Student: A tryptophan on a helix stands out at this site on a NIPSNAP family protein from Bacillaceae, and our binder is a 72-residue miniprotein.

Target: MIYELREYVASEDKVEALHKRFKDSTLPIFEKHHIVVKGFWTDHQNPGKLVYLCQFNSIEEQKAAWRSFGSDPEWIKIKQVSEANGSLVTSMTSTLLDPVDYTPQP

Starting design: QPPNLSHDTDENIKKVIKYIKKLYGKSDVFKRLVKAFKKYMKELAKEGSAEAPKVKALKQEVKNLISILLFT

Backbone model:
């Protein structure tokens, strides 16, 4: 079990467009590619910063899931159309995380 | 077919950049990716080691820009 924390900074004036793409397109396509989202947030003091936590069974599955997502023709079309006037994301980071044994279970 | 980003070699990164160019070559972020990759390769050649802090930072910037271009 491995987790991935992804942090995005939306491009200027693209915050709403980025959220709409996640809601209408990205999250449904994540399900198709087995990208399990455990949480989705904005930074309280910087609403243009979007943070979400993904869960994978292994590093190998994490790599395979992003590869299949990024090569999906449905995603490619959405990406190209939604970013015709510039990228929705100006910067991002990704951190791979190993669980610890003291995390409270839901 | 997208290259496997899990193989973090310079050869694989070059293949990914070619793939991105075909799909997203007009993107403002693609211009940044090309510049970042050239800077990374230049610094790697100067330092002679992938472990130099500047080299590692430049490589991470390349990987982040690839992620912006390929993924959500």
């Amino acid at each position: 079990m491995i987790y991935e924390l992804r942090e995005y900074v939306a491009s200027e004036d693209k915050v709403e467009a980025l959220h709409k793409r996640f809601k209408d397109s990205t999250l449904p396509i994540f399900e198709k590619h087995h990208i399990v989202v455990k949480g989705f947030w904005t930074d309280h003091q910087n609403p243009g910063k979007l943070v979400y936590l993904c869960q994978f069974n292994s590093i190998e599955e994490q790599k395979a899931a992003w590869r299949s997502f990024g090569s999906d023709p449905e995603w490619i079309k959405i990406k190209q159309v939604s970013e015709a006037n510039g990228s929705l994301v100006t910067s991002m980071t990704s951190t791979l995380l190993d669980p610890v044994d003291y995390t409270p279970q839901p | 077919q997208p290259p496997n980003l899990s193989h973090d070699t310079d050869e694989n990164i070059k293949k990914v950049i070619k793939y991105i160019k075909k799909l997203y070559g007009k993107s403002d972020v693609f211009k940044r990716l090309v510049k970042a990759f050239k800077k990374y390769m230049k610094e790697l050649a100067k330092e002679g080691s992938a472990e130099a802090p500047k080299v590692k930072a430049l490589k991470q910037e390349v990987k982040n820009l690839i992620s912006i271009l390929l993924f959500t």

How do they meet?

Tutor: That tryptophan, Trp75, hydrogen-bonds to the backbone of binder Leu70. The binder's third helix and tail lie against the target's strands and aromatic residues, while its first two helices and N-terminal loop touch neighboring surfaces. All structures and effects on binding here are computed, and none has been tested experimentally.

Student: What does the binder edit S6N do?

Tutor: It ranks about the same, so the start remains the working design. In the N-terminal loop, Ser6 rests against target Lys63 and hydrogen-bonds to it through the backbone. Asparagine, also small and polar, keeps only the packing, suggesting that bond matters little.

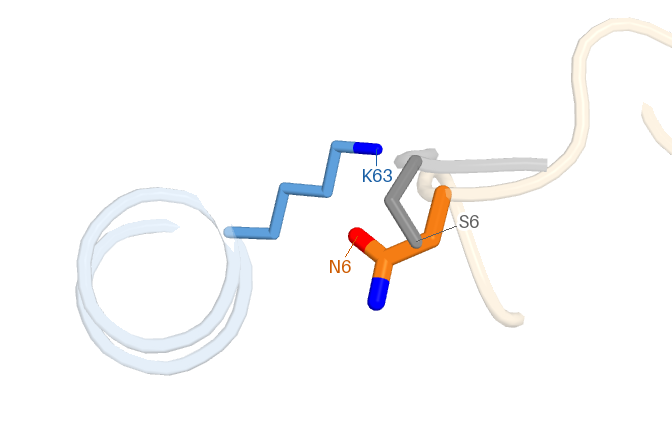
S6N beside target Lys63, with the old side chain gray, the new one orange and target residues blue. Throughout, dashed lines are the polar contacts of just the one model drawn; some don't hold up in repeat predictions, and the text doesn't count them.

Student: And L23G+D28H+T72I?

Tutor: This trial ranks far lower, with no reliable bound structure. Previously, Leu23 in the first helix lay against target Ile76, Asp28 in the second hydrogen-bonded to target Ser87's backbone, and terminal Thr72 nestled among target aromatics, hydrogen-bonding to Thr26. The edits remove a greasy side chain, a carboxylate and a hydroxyl together, so none can be singled out.

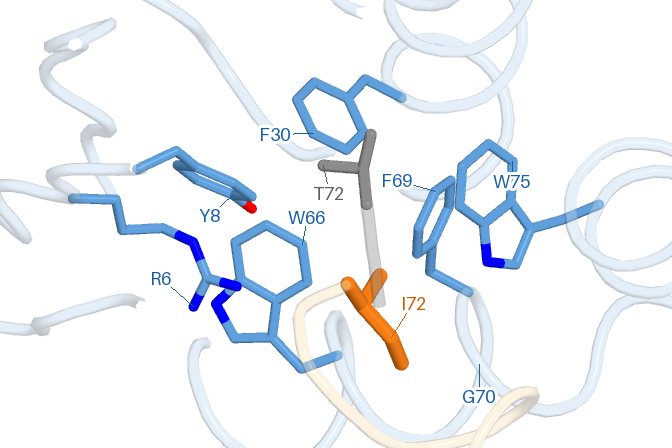
T72I among target residues including Tyr8, Phe30, Phe69 and Trp75.

Student: What about S6K+D28A+L69W?

Tutor: These are predicted to diminish binding sharply, and the complex becomes too uncertain to read. Alanine cannot make Asp28's hydrogen bond, Lys6 brings positive charge near target Lys63, and tryptophan adds bulk where third-helix Leu69 only grazed target Lys79. Any could contribute.

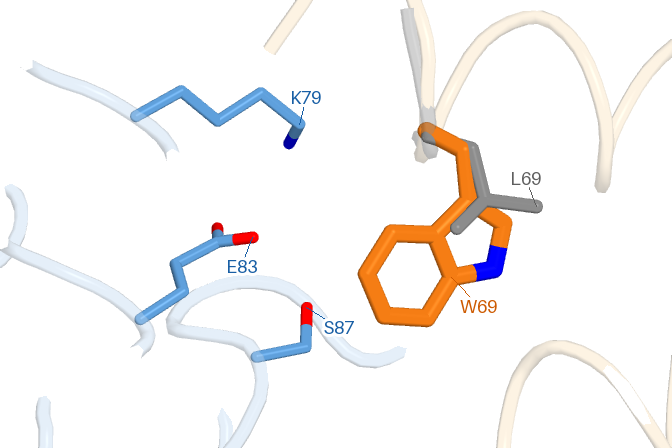
L69W with target Lys79, Glu83 and Ser87.

Student: How does P3E fare?

Tutor: It is predicted to boost binding and enters the working design. Both proline and glutamate only brush target Arg67 from this loop position. Elsewhere, binder Thr72 gains packing on target Val89, while Pro2 and Phe71 lose some contacts. The contacts offer no clear explanation, though negative charge near an arginine, or a freer backbone, might help.

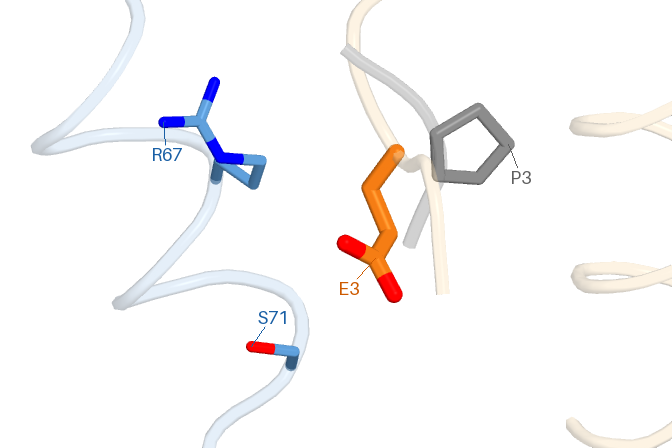
P3E near target Arg67 and Ser71.

Student: What comes of N12E?

Tutor: The ranking hardly moves, and the edit is left out. Neither side chain at this first-helix position touches the target steadily. Binder Leu5 settles against target Gly70 and Ser71, without evident benefit.

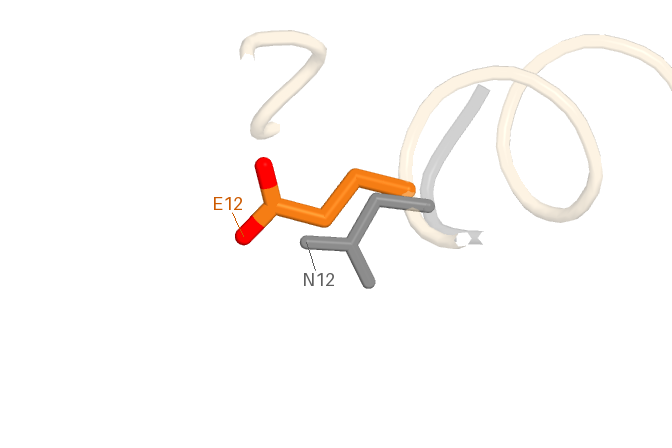
N12E, with no target residue close enough to show.

Student: And S6N on the present working design?

Tutor: Again predicted binding is essentially unchanged, so serine stays. This time neither residue holds a steady target contact, leaving a neutral polar swap little to alter.

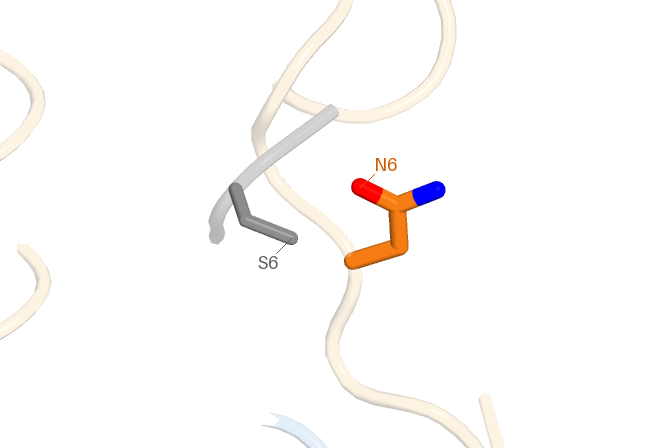
S6N, with the old binder laid onto the new pose and no target residue nearby.

Student: What happens with R32I?

Tutor: It ranks far lower, and no dependable pose emerges. Arg32 reaches from the second helix to hydrogen-bond with target Thr90's backbone. Isoleucine is shorter and has no side-chain donor. Since this edit stands alone, arginine's reach and polarity look important.

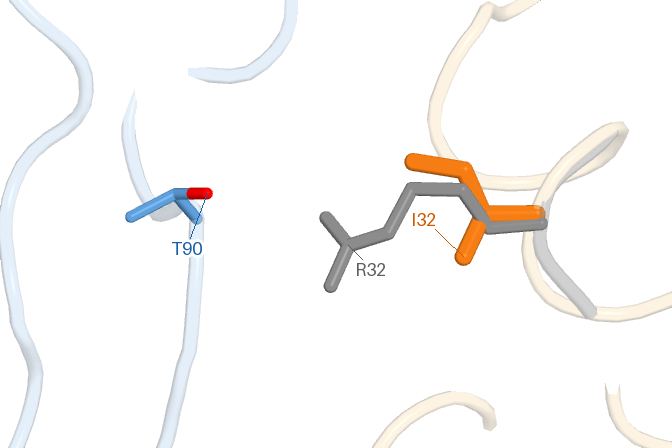
R32I near target Thr90, with the variant laid onto the earlier pose.

Student: How about L23V?

Tutor: The two rank roughly level, and Leu23 stays. The shorter valine loses contact with target Ile76 but keeps its backbone hydrogen bond to target Gln80, while binder Pro2 regains one to target Arg67. Leucine's extra reach appears dispensable.

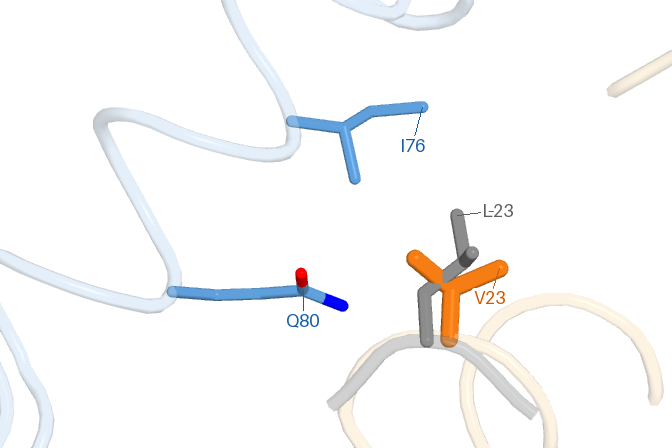
L23V beside target Ile76 and Gln80.

Student: What does T72I do alone?

Tutor: It is predicted to diminish binding greatly. Like threonine, isoleucine packs on target Tyr8 and bonds through its backbone to Arg21. It loses target Val89 and adds a backbone bond to Lys79. That modest exchange hardly explains the drop, but the site may prefer threonine's smaller size or its hydroxyl. This edit might also account for the earlier triple's fall.

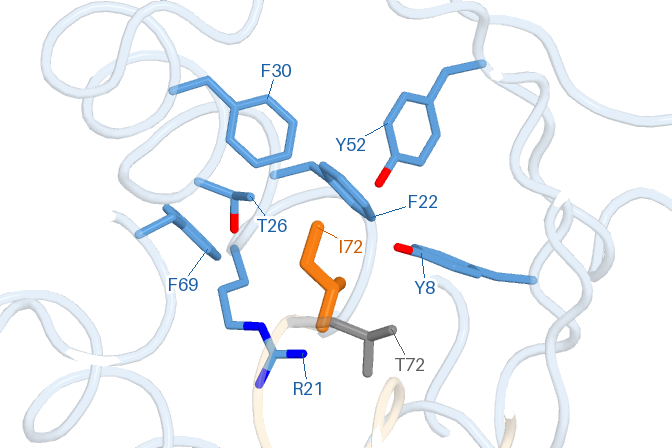
T72I with target residues including Tyr8, Arg21, Phe22 and Thr26.

Student: And E3W+N4D+Y19F?

Tutor: The combination ranks lower. In the loop, Trp3 now lies on target Arg67 and Gly70, and Asp4 turns a glancing contact into a salt bridge with that arginine. First-helix residue 19 loses its hydroxyl and still only skims the target. Binder Phe71 gains contacts, and Thr72 trades target Val89 for Phe22. Added contacts evidently guarantee nothing, and the responsible edit is unclear.

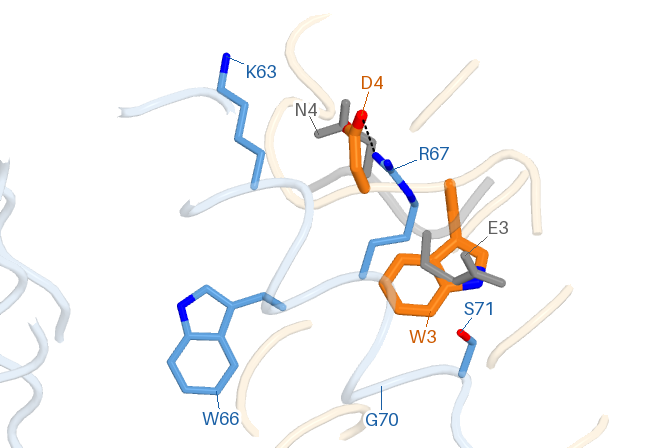
E3W+N4D near target Lys63, Trp66, Arg67 and Gly70.

Student: Where does Y24R+L69Y+T72Y land?

Tutor: It ranks far below the working design, without a trustworthy pose. First-helix Tyr24 had packed against target Lys79 and Gln80, where arginine could meet charge repulsion. The new tyrosines add bulk at 69 and 72. Crowding at 72 would agree with the isoleucine result, but remains a guess.

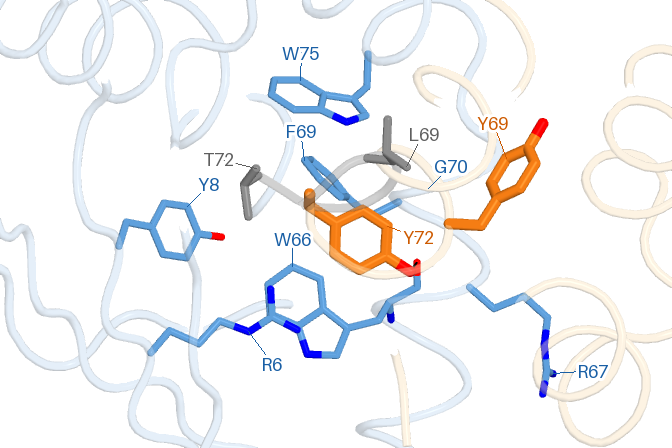
T72Y+L69Y with target residues including Tyr8, Trp66, Phe69 and Trp75.

Student: What about Y19R+L23A+L69A?

Tutor: Together they are predicted to diminish binding. Arg19 gains a hydrogen bond to target Ser71, and Ala69 remains marginal. Ala23 keeps its backbone bond but loses target Ile76, which binder Tyr24 picks up, while Thr72 leaves target Val89. Valine lost Ile76 without penalty, so that loss is an unlikely full explanation. Trimming two leucines might loosen the binder's own packing.

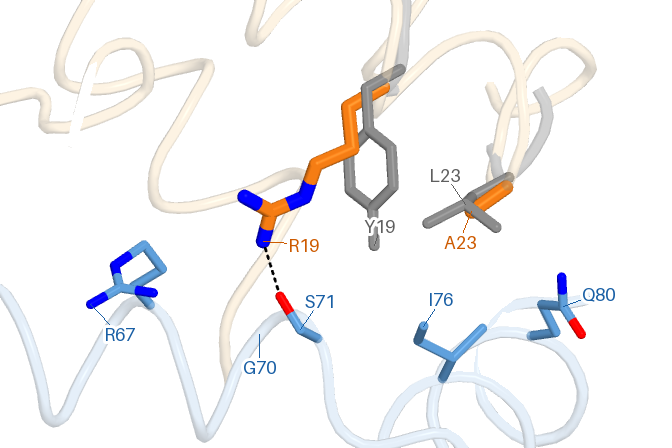
L23A+Y19R near target Ser71, Ile76 and Gln80.

Student: How does F71W compare?

Tutor: Tryptophan ranks lower. Phe71 ends the third helix against target Trp66 and Gly70. The larger ring keeps Trp66, hydrogen-bonds to its backbone and swaps Gly70 for Phe69, with a new binder backbone bond to target Lys79. Neighboring binder Thr72 loses target Val89, so the extra bulk may shift the tail unfavorably.

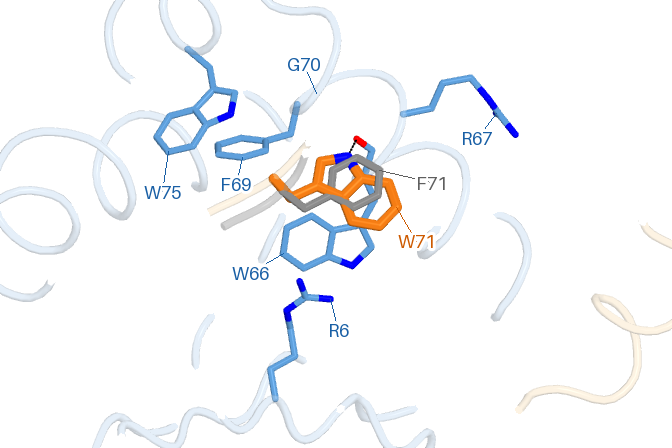
F71W among target residues including Trp66, Phe69, Gly70 and Trp75.

Student: And E3Q+D28M+L70K?

Tutor: Predicted binding is greatly diminished, and the binder's placement is uncertain. Gln3 removes a charge near target Arg67, Met28 gives up the hydrogen bond to target Ser87, and Lys70 introduces charge where leucine's backbone met target Trp75. Their effects cannot be separated.

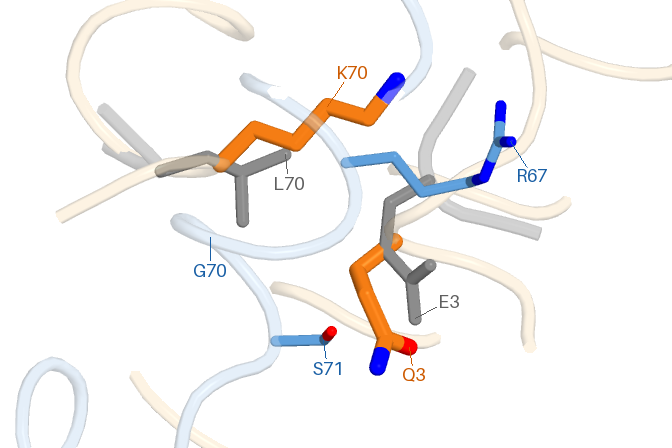
L70K+E3Q near target Arg67, Gly70 and Ser71, laid onto the earlier pose.

Student: What does S6D+N12E+A52D give?

Tutor: It ranks higher, and all three edits join the working design. Where serine had no steady partner, Asp6 forms a salt bridge with target Arg67. Binder Pro2 also packs on target Arg67 and Ser68, and Leu5 on Gly70. Glu12 and loop residue Asp52 make no lasting target contact. The bridge is a plausible cause, as N12E alone and uncharged Asn6 changed little, but Asp6 is never isolated from the other edits.

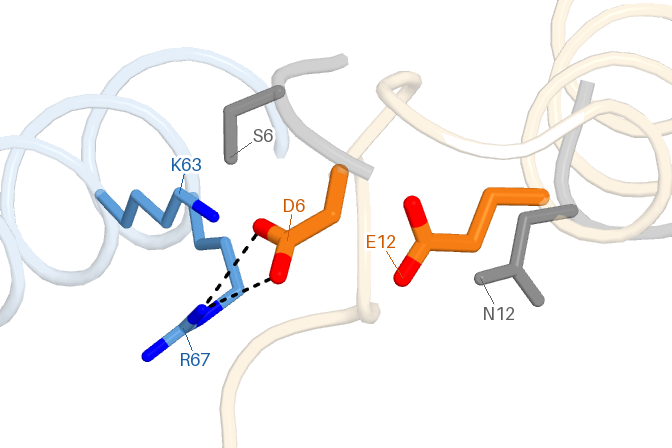
S6D+N12E with target Lys63 and Arg67, the old binder laid onto the new pose.

Student: How about D28H+N64D+I68D?

Tutor: That ranks much lower, with no convincing complex. Besides replacing Asp28, it alters the third helix. Asn64 had hydrogen-bonded to target Met92's backbone, and Ile68 had packed on target Val89, Ser91 and Met92. Aspartate lacks asparagine's donor group and suits a greasy patch poorly, so there are several possible causes.

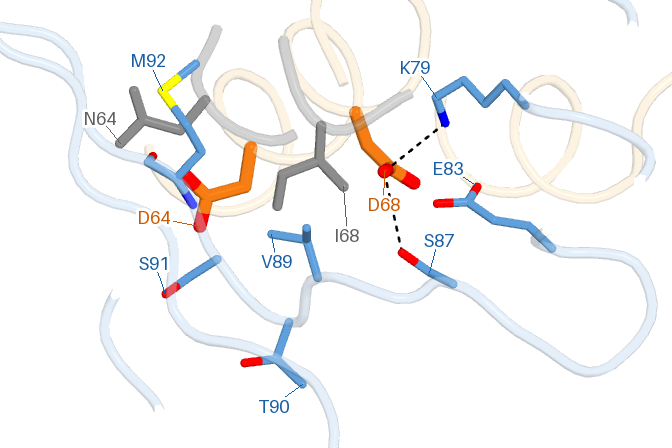
I68D+N64D near target residues including Val89, Ser91 and Met92.

Student: And L5W+S67N+I68E?

Tutor: These are predicted to diminish binding severely. Trp5 extends the loop's packing to target Ser71, and third-helix Asn67 keeps target Met92 while adding a hydrogen bond to Arg6. Glu68 retains target Val89 and Met92 but loses Ser91 and its backbone bond to Lys79. Binder Glu3 and Phe71 gain backbone bonds, yet Pro2's packing and Asp6's salt bridge disappear. Burying charge at 68 or displacing the loop could be responsible.

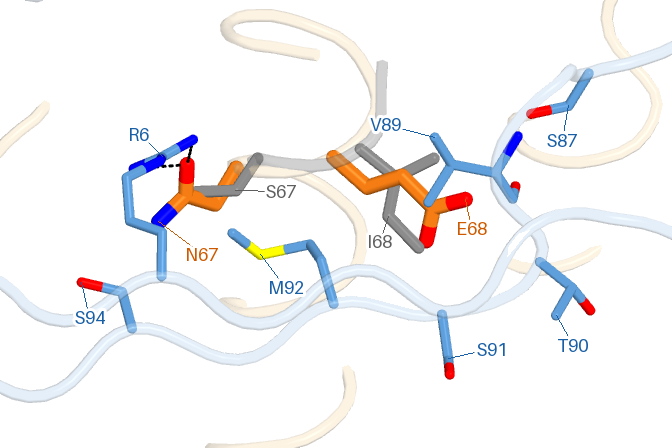
I68E+S67N with target residues including Arg6, Val89, Ser91 and Met92.

Student: Which design is best overall?

Tutor: The one carrying P3E+S6D+N12E+A52D. It ranks far above the start, with a confidently predicted interface.

Final design: QPENLDHDTDEEIKKVIKYIKKLYGKSDVFKRLVKAFKKYMKELAKEGSAEDPKVKALKQEVKNLISILLFT

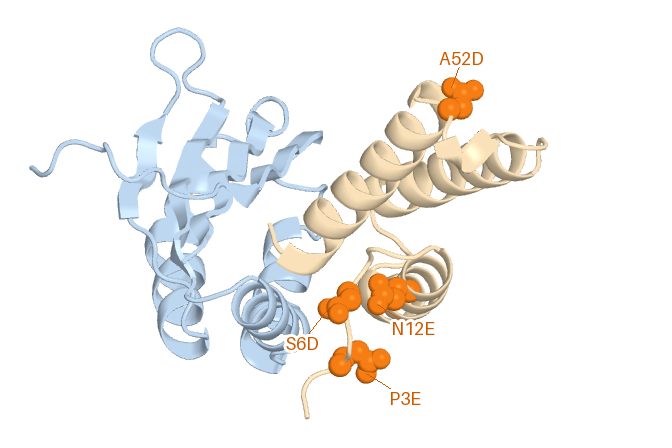
The final complex, target pale blue and binder pale orange, with changed side chains as orange spheres.

Student: So what does this target want from a binder?

Tutor: The predictions favor an acidic N-terminal loop facing its basic residues, with Glu3 in place of proline, Asp6 paired with target Arg67, and Asp8 with target Lys63. Single edits support keeping the binder's long hydrogen-bond donor Arg32, aromatic Phe71 and small, polar Thr72. Position 23 tolerates leucine or valine.

The models also favor binder Tyr24 against target Lys79 and Gln80, Asp28 and Asn64 bonding to the target's backbone, and hydrophobic Ile68 on target Val89 and Met92, though these change only in combinations. They argue against extra bulk at 71 or 72 and isoleucine at 32, and, less certainly, against replacing Asp28 or putting an acid at 68.